Biochemist: The target is a DinB family protein from Deinococci: MDPFLQGDVQGVDAQRSAWLRGLEHLEQVLARWTDGLDADGYWWTPADELNPIASLVRHIGGSSLRLLRYAQGTMPTDALRQEGAHDFDRTGTDGAAVYALCRDRLREVRQGLLALGPADYGLVREVGRKRVPVRTTIIVQHLLEHAHAHAGQVVVMRKLYDVLEGEAGVSRPAQRG

The starting design is a 71-residue minibinder: GLEEIIEEMLDRVKDEFSDETLKILRKIFYKILDKLEDTDDEEERVRKLKRAIALMLDYGDLSSDDDDDDE

Backbone model:
Amino acid sequence: MDPFLQGDVQGVDAQRSAWLRGLEHLEQVLARWTDGLDADGYWWTPADELNPIASLVRHIGGSSLRLLRYAQGTMPTDALRQEGAHDFDRTGTDGAAVYALCRDRLREVRQGLLALGPADYGLVREVGRKRVPVRTTIIVQHLLEHAHAHAGQVVVMRKLYDVLEGEAGVSRPAQRG
Amino acid sequence: GLEEIIEEMLDRVKDEFSDETLKILRKIFYKILDKLEDTDDEEERVRKLKRAIALMLDYGDLSSDDDDDDE
């Protein structure tokens, strides 16, 4: 069932319920559209102008965690911030490992959102190196919008891969019963 | 040919995208056309190209690289 149709998260206020349902939907989209993806597929792209799925997933995980840190009233560590400069590099580890790290980071984002409460919602935080003042709720809204936009790109890249490489024959493992 | 399919689609959508986006889309479509050289059947190449074009029109913002979480 689509998470928004499940309503409030039990024991969680309306604002956090909306955030958690959005995050749950993000996780479902990423799981669905990376399911069965092989090592070549994670790093595949038809054109340099399009980021491969592994880069997109790396960026989703890193960006979401960095934005959570700002929403908490803190700063990402220097190491986490420096990762962002390399999210879209066309080099990296095994794509399945990249996805697993993203999944772990989104679980951490979920825990961070649960730790926020009504006292945090109106607080003005500082975002980025320029310390732009932004309210907590707006940072979290952007976190979800940004991640979902990139998840849409993952869906397109998976569909392109399947059309352009999967129909060429049996180069992919069989996936059905 | 297949180039005509690309150019006809770009012309059809020219008022829906910025000139910068149309330039990027053209580059992507011609790179996809190059990948289709591995597909020998012309009808299959046309079908794959048309599908890829439709998918790219759903991709989202293709303009300059922005770091959405840096600001």

Where does it sit?

Structural biologist: Binder helix 2 lies along the target loop from Pro46 to Leu50, while helix 3 meets the target helix bearing Val156, Lys159, Leu160 and Val163. An acidic tail follows helix 3. All structures and outcomes here are predictions rather than measurements, and real binding may differ.

Biochemist: The first trial is K48H+E71K. Binder Lys48 rests on target Val163, and tail residue Glu71 on target Lys130. Would you estimate that this strengthens, weakens or preserves binding?

Structural biologist: It weakens it greatly, by this estimate. No reliable pose emerges. Histidine may fit poorly, or the new lysine may repel target Lys130, but the two cannot be separated.

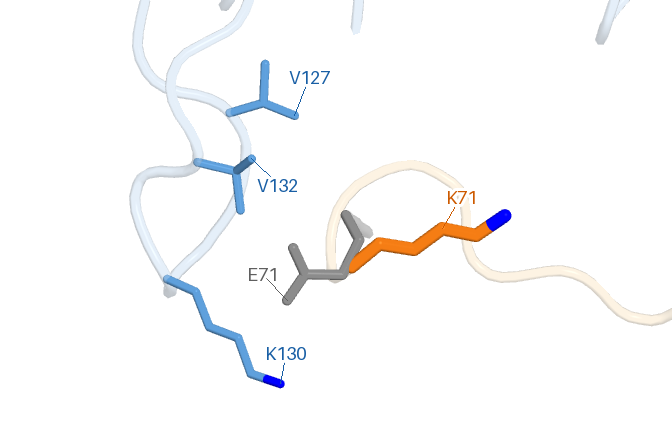
E71K near target Lys130, with the old side chain gray, the new one orange and target residues blue. In every panel, a dashed line is a polar contact in that particular model; the description keeps to bonds found in a majority of the models.

Biochemist: What's the verdict on L55I+Y59K? Binder Leu55 touches target Lys159 and Leu160, and Tyr59 spans target Leu50, Gln153, Val156 and Met157.

Structural biologist: Favorable: stronger predicted binding, making this the current lead. The binder shifts. Its Ile55 adds target Val156, the only contact Lys59 keeps, and Met56 gains target Leu160. Binder Arg51 moves clear of target Lys159, and the tail gains backbone hydrogen bonds. Better packing and less repulsion may explain it, though neither substitution gets sole credit.

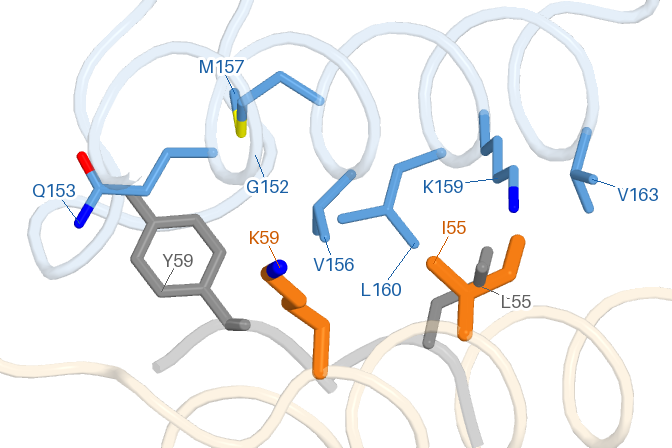
L55I+Y59K with target Val156, Lys159 and Leu160.

Biochemist: Does K35G+I55E+D70Q outperform the current lead? Binder Lys35 lies against target Pro46, Ile55 has those helix contacts, and Asp70 grazes target residues 127 to 130.

Structural biologist: No, it is predicted to underperform badly, with no dependable pose. A charge against target Val156 and Leu160 is probably costly, and glycine may also loosen helix 2.

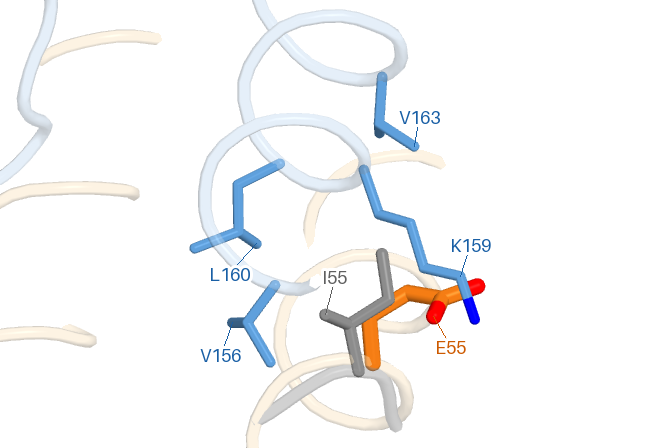
I55E with target Val156, Lys159, Leu160 and Val163.

Biochemist: Can D65G+E71Q out-bind the current lead? Binder Asp65 brushes target His59, Phe88 and His150. Glu71 touches target Leu67 and makes a backbone hydrogen bond with target Tyr70.

Structural biologist: No, the prediction is a tie. Neither new residue holds a contact, and binder Ser63 loses its hydrogen bond to target Gln153, suggesting these interactions matter little.

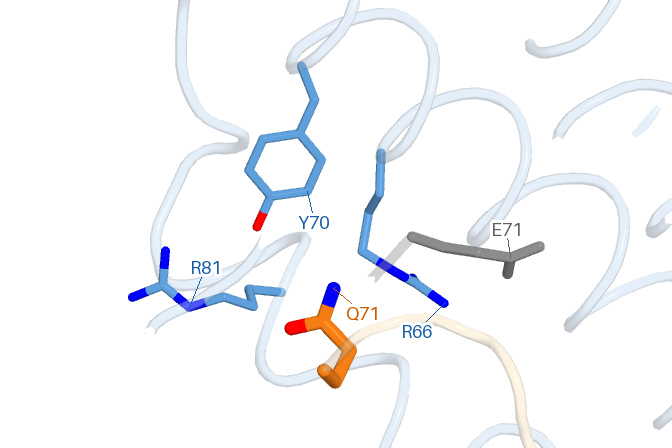
E71Q near target Arg66, Tyr70 and Arg81, with the old binder overlaid on the new pose.

Biochemist: Does K35I+E44L+D65G reduce affinity? Binder Lys35 touches target Pro46, Glu44 has no stable contact, and Asp65 only glancing ones.

Structural biologist: No, it raises predicted affinity, and all three substitutions enter the current lead. Ile35 keeps target Pro46 and adds target Leu164, while Leu44 and Gly65 hold no contacts. Bridging two nonpolar residues plausibly helps, although K35I is not isolated.

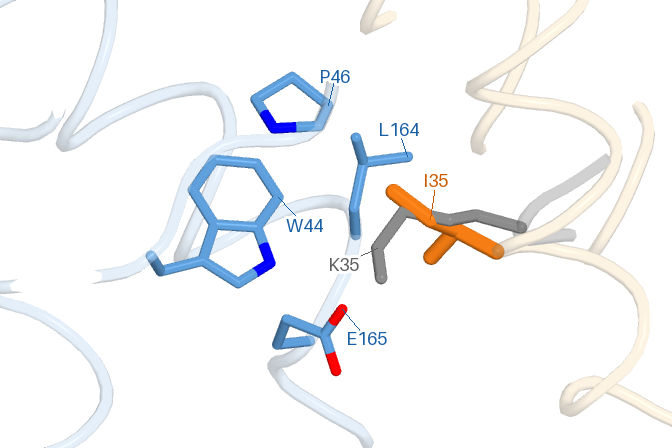
K35I with target Trp44, Pro46, Leu164 and Glu165.

Biochemist: What is your best estimate for D66E+D68S? Binder Asp66 skims target Phe88, and Asp68 has no regular partner.

Structural biologist: Binding is preserved, by this estimate, and the current lead stays. Neither replacement engages the target, as might be expected of a loose tail.

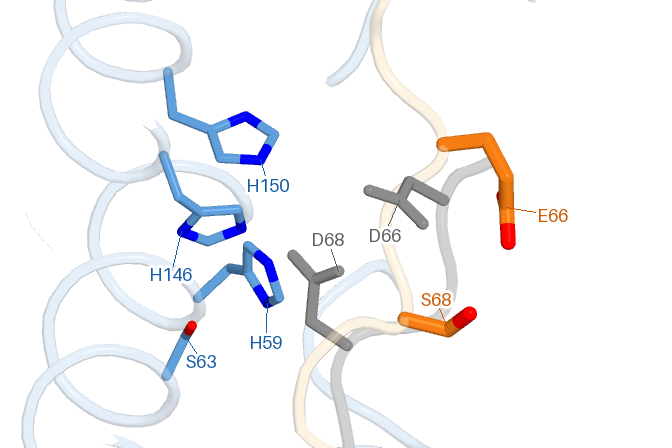
D66E+D68S with target His59, Ser63, His146 and His150.

Biochemist: And the verdict on A52S+D68S+D70S? Binder Ala52 lightly touches target Leu160 and Leu164, Asp68 is free, and Asp70 now has a backbone hydrogen bond with target Tyr70.

Structural biologist: Unfavorable: much weaker predicted binding, without a trustworthy pose. A hydroxyl beside those leucines may be unwelcome, though this trial alone cannot exclude the tail substitutions.

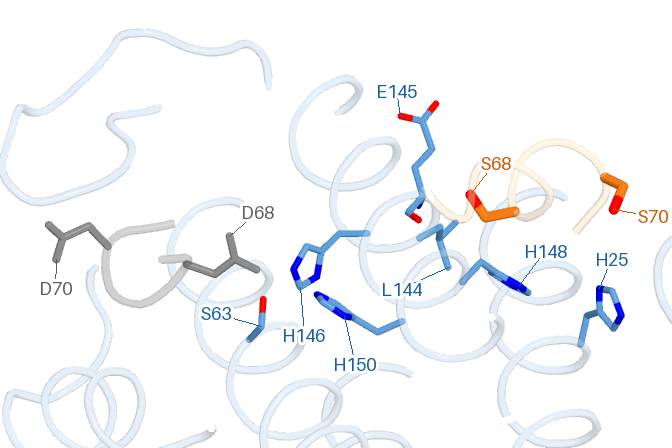
D68S+D70S near target His146 and His150, with the variant overlaid on the earlier design's pose.

Biochemist: Does I24P+S64E+D68L outperform the current lead? Binder Ile24 leans on target Glu49, Ser64 grazes target Glu49, Asn51 and Phe88, and Asp68 is unengaged.

Structural biologist: No, it underperforms in the prediction. Pro24 loses the contact, and Ile55 loses target Val156. Glu64 only brushes target Gln153, while Leu68 reaches target His142 and His146. Proline may distort helix 2, outweighing anything the tail gains.

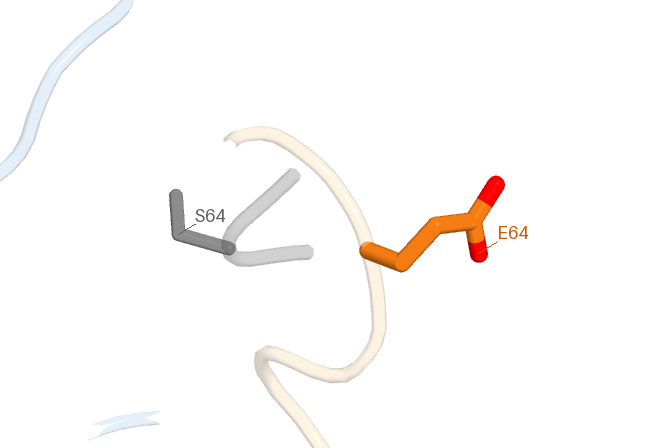
S64E, with the old binder overlaid on the new pose and no target residue near enough to draw.

Biochemist: Can M56L+L62G out-bind the current lead? Binder Met56 bridges target Leu50 and Leu160, and Leu62 just reaches target Glu49.

Structural biologist: No, it is expected to fall short. The pose moves, Leu56 keeps only target Leu160, Gly62 has no partner, and Ile55 loses target Val156. Leucine may lack methionine's reach, though the glycine could contribute.

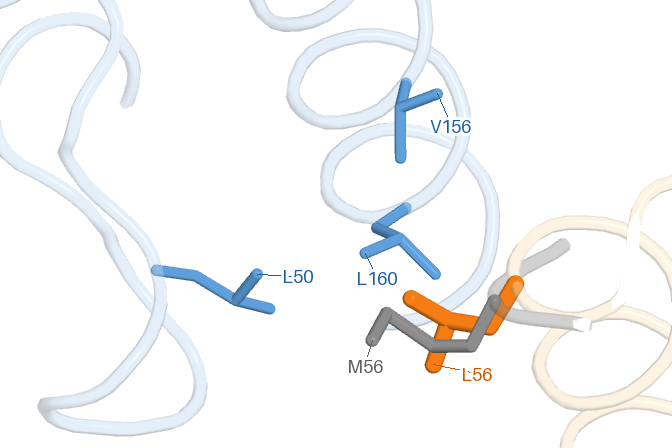
M56L with target Leu50, Val156 and Leu160.

Biochemist: Does K27I+L36A reduce affinity? Binder Lys27 forms a salt bridge with target Glu49, and Leu36 sits against target Leu164.

Structural biologist: Yes, predicted affinity drops sharply. Ile27 merely skims target Glu49, binder Ile24 loses it too, and Ala36 holds no contact. Losing the charge pair, the nonpolar packing or both could explain it.

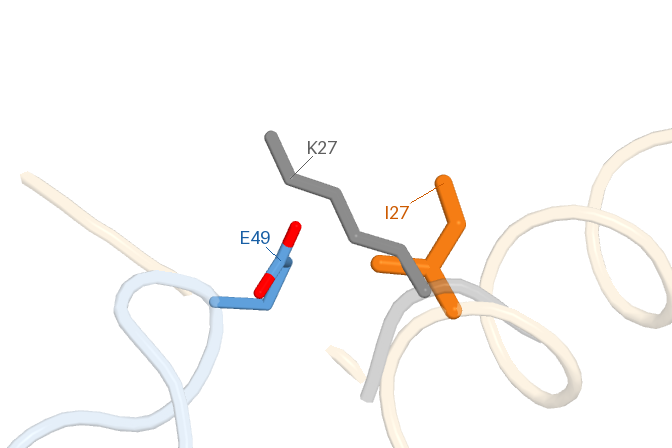
K27I with target Glu49.

Biochemist: How would you estimate D68S+D70S alone? Binder Asp68 is free, and Asp70 has its hydrogen bond with target Tyr70.

Structural biologist: Binding is preserved, by this estimate, so the current lead stands. Ser68 meets target His142 and His146, and Ser70 grazes target Tyr70 and Gly128. The tail also gains target Leu67 and Arg129, while binder Lys59 nears the like-charged target Lys159. Since this pair is tolerated, A52S is implicated in the earlier large loss.

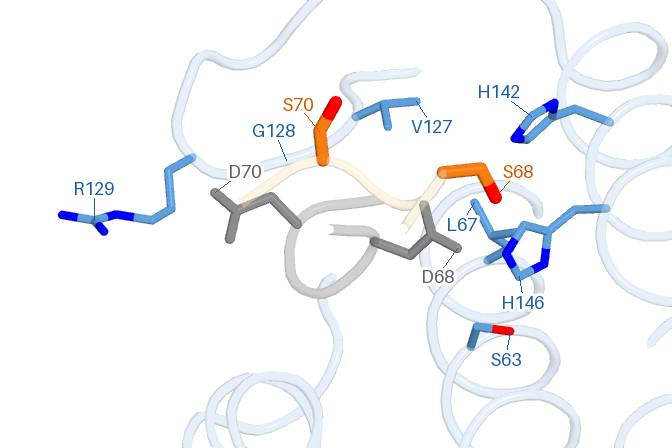
D68S+D70S with target Gly128, His142 and His146.

Biochemist: What's the verdict on M56Y+D70W? It replaces the binder's bridge between target Leu50 and Leu160, and its partner for target Tyr70.

Structural biologist: Unfavorable: far weaker computed binding. Tyr56 keeps target Leu50 but loses Leu160, and Ile55 loses target Val156, although Trp70 lies against target Leu67, Tyr70 and Val127. Like leucine, tyrosine makes half the bridge, suggesting methionine's flexible shape matters, but neither substitution is tested alone.

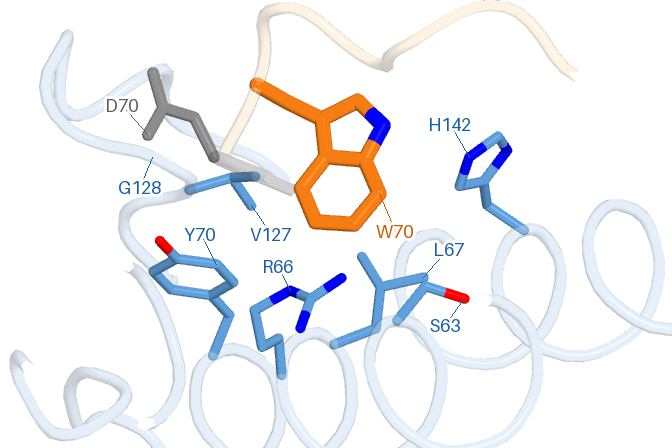
D70W with target Leu67, Tyr70 and Val127.

Biochemist: Does I55D+D70S+E71D outperform the current lead? Binder Ile55 contacts target Val156, Lys159 and Leu160. Asp70 bonds with target Tyr70, which Glu71 brushes.

Structural biologist: No, it is predicted to do far worse, and its placement is uncertain. As with I55E, a carboxylate facing a nonpolar patch is the likeliest cause, despite target Lys159 nearby.

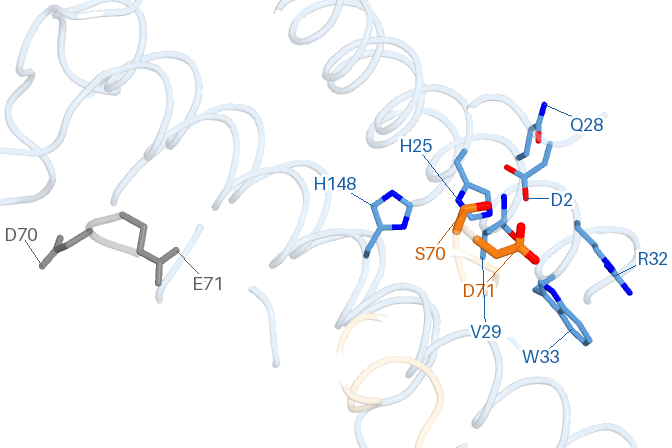
D70S+E71D near target His25, Arg32 and Trp33, with the variant overlaid on the earlier design's pose.

Biochemist: Can S63A+D69N+D70S out-bind the current lead? Of these binder residues, only Asp70 has a consistent partner, target Tyr70.

Structural biologist: No, it ties in the prediction and is not kept. None of the replacements holds a contact, so that hydrogen bond looks dispensable.

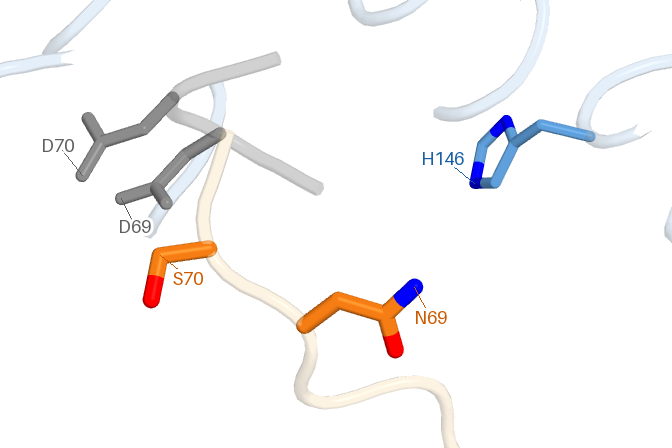
D69N+D70S near target His146, with the old binder overlaid on the new pose.

Biochemist: Does D68E+D70F reduce affinity? Again, binder Asp68 is free and Asp70 bonds with target Tyr70.

Structural biologist: No, predicted affinity stays about the same, and the current lead remains. Glu68 is unengaged, and Phe70 settles against target His142 and His146, a contact that brings no evident benefit.

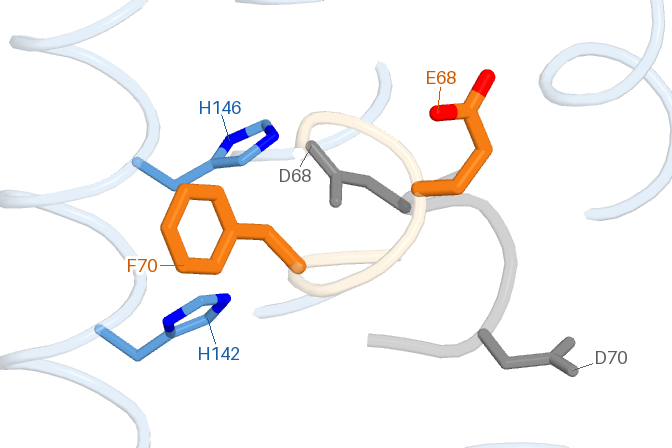
D68E+D70F near target His142 and His146, with the old binder overlaid on the new pose.

Biochemist: Which design is best overall?

Structural biologist: The one carrying K35I+E44L+L55I+Y59K+D65G, which has a confidently modelled interface and is predicted to bind better than the start: GLEEIIEEMLDRVKDEFSDETLKILRKIFYKILDILEDTDDEELRVRKLKRAIAIMLDKGDLSSGDDDDDE

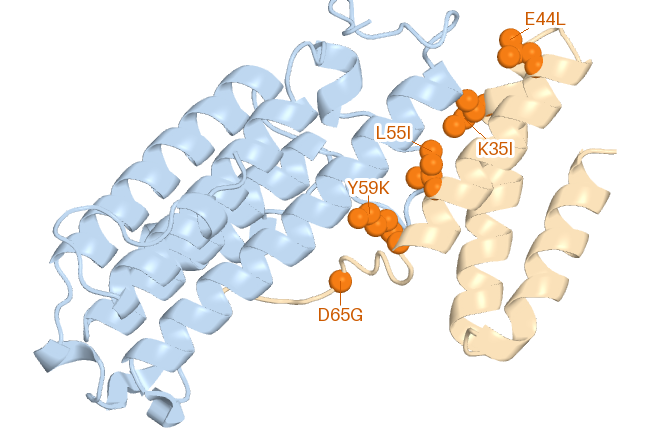
The final complex, with the target pale blue, the binder pale orange and side chains that differ from the start as orange spheres.

Biochemist: So what does this target want from a binder?

Structural biologist: The predictions favor two helices with closely fitting nonpolar side chains, though most of the evidence comes from combined substitutions. On helix 3, that means isoleucine at 55 against target Val156, Lys159 and Leu160, methionine at 56 spanning target Leu50 and Leu160, and a small alanine at 52. Binder Lys48 and Arg51 cover target Val163. On helix 2, Ile32, Ile35 and Leu36 gather around target Leu164, Ile24 and Ile28 line the target loop, and Lys27 offers a positive charge to target Glu49.

They disfavor designs with acids at binder position 55, serine at 52, leucine or tyrosine at 56, proline or glycine in helix 2, or the joint loss of Lys27 and Leu36. Changing only the tail makes little predicted difference, even when it adds contacts.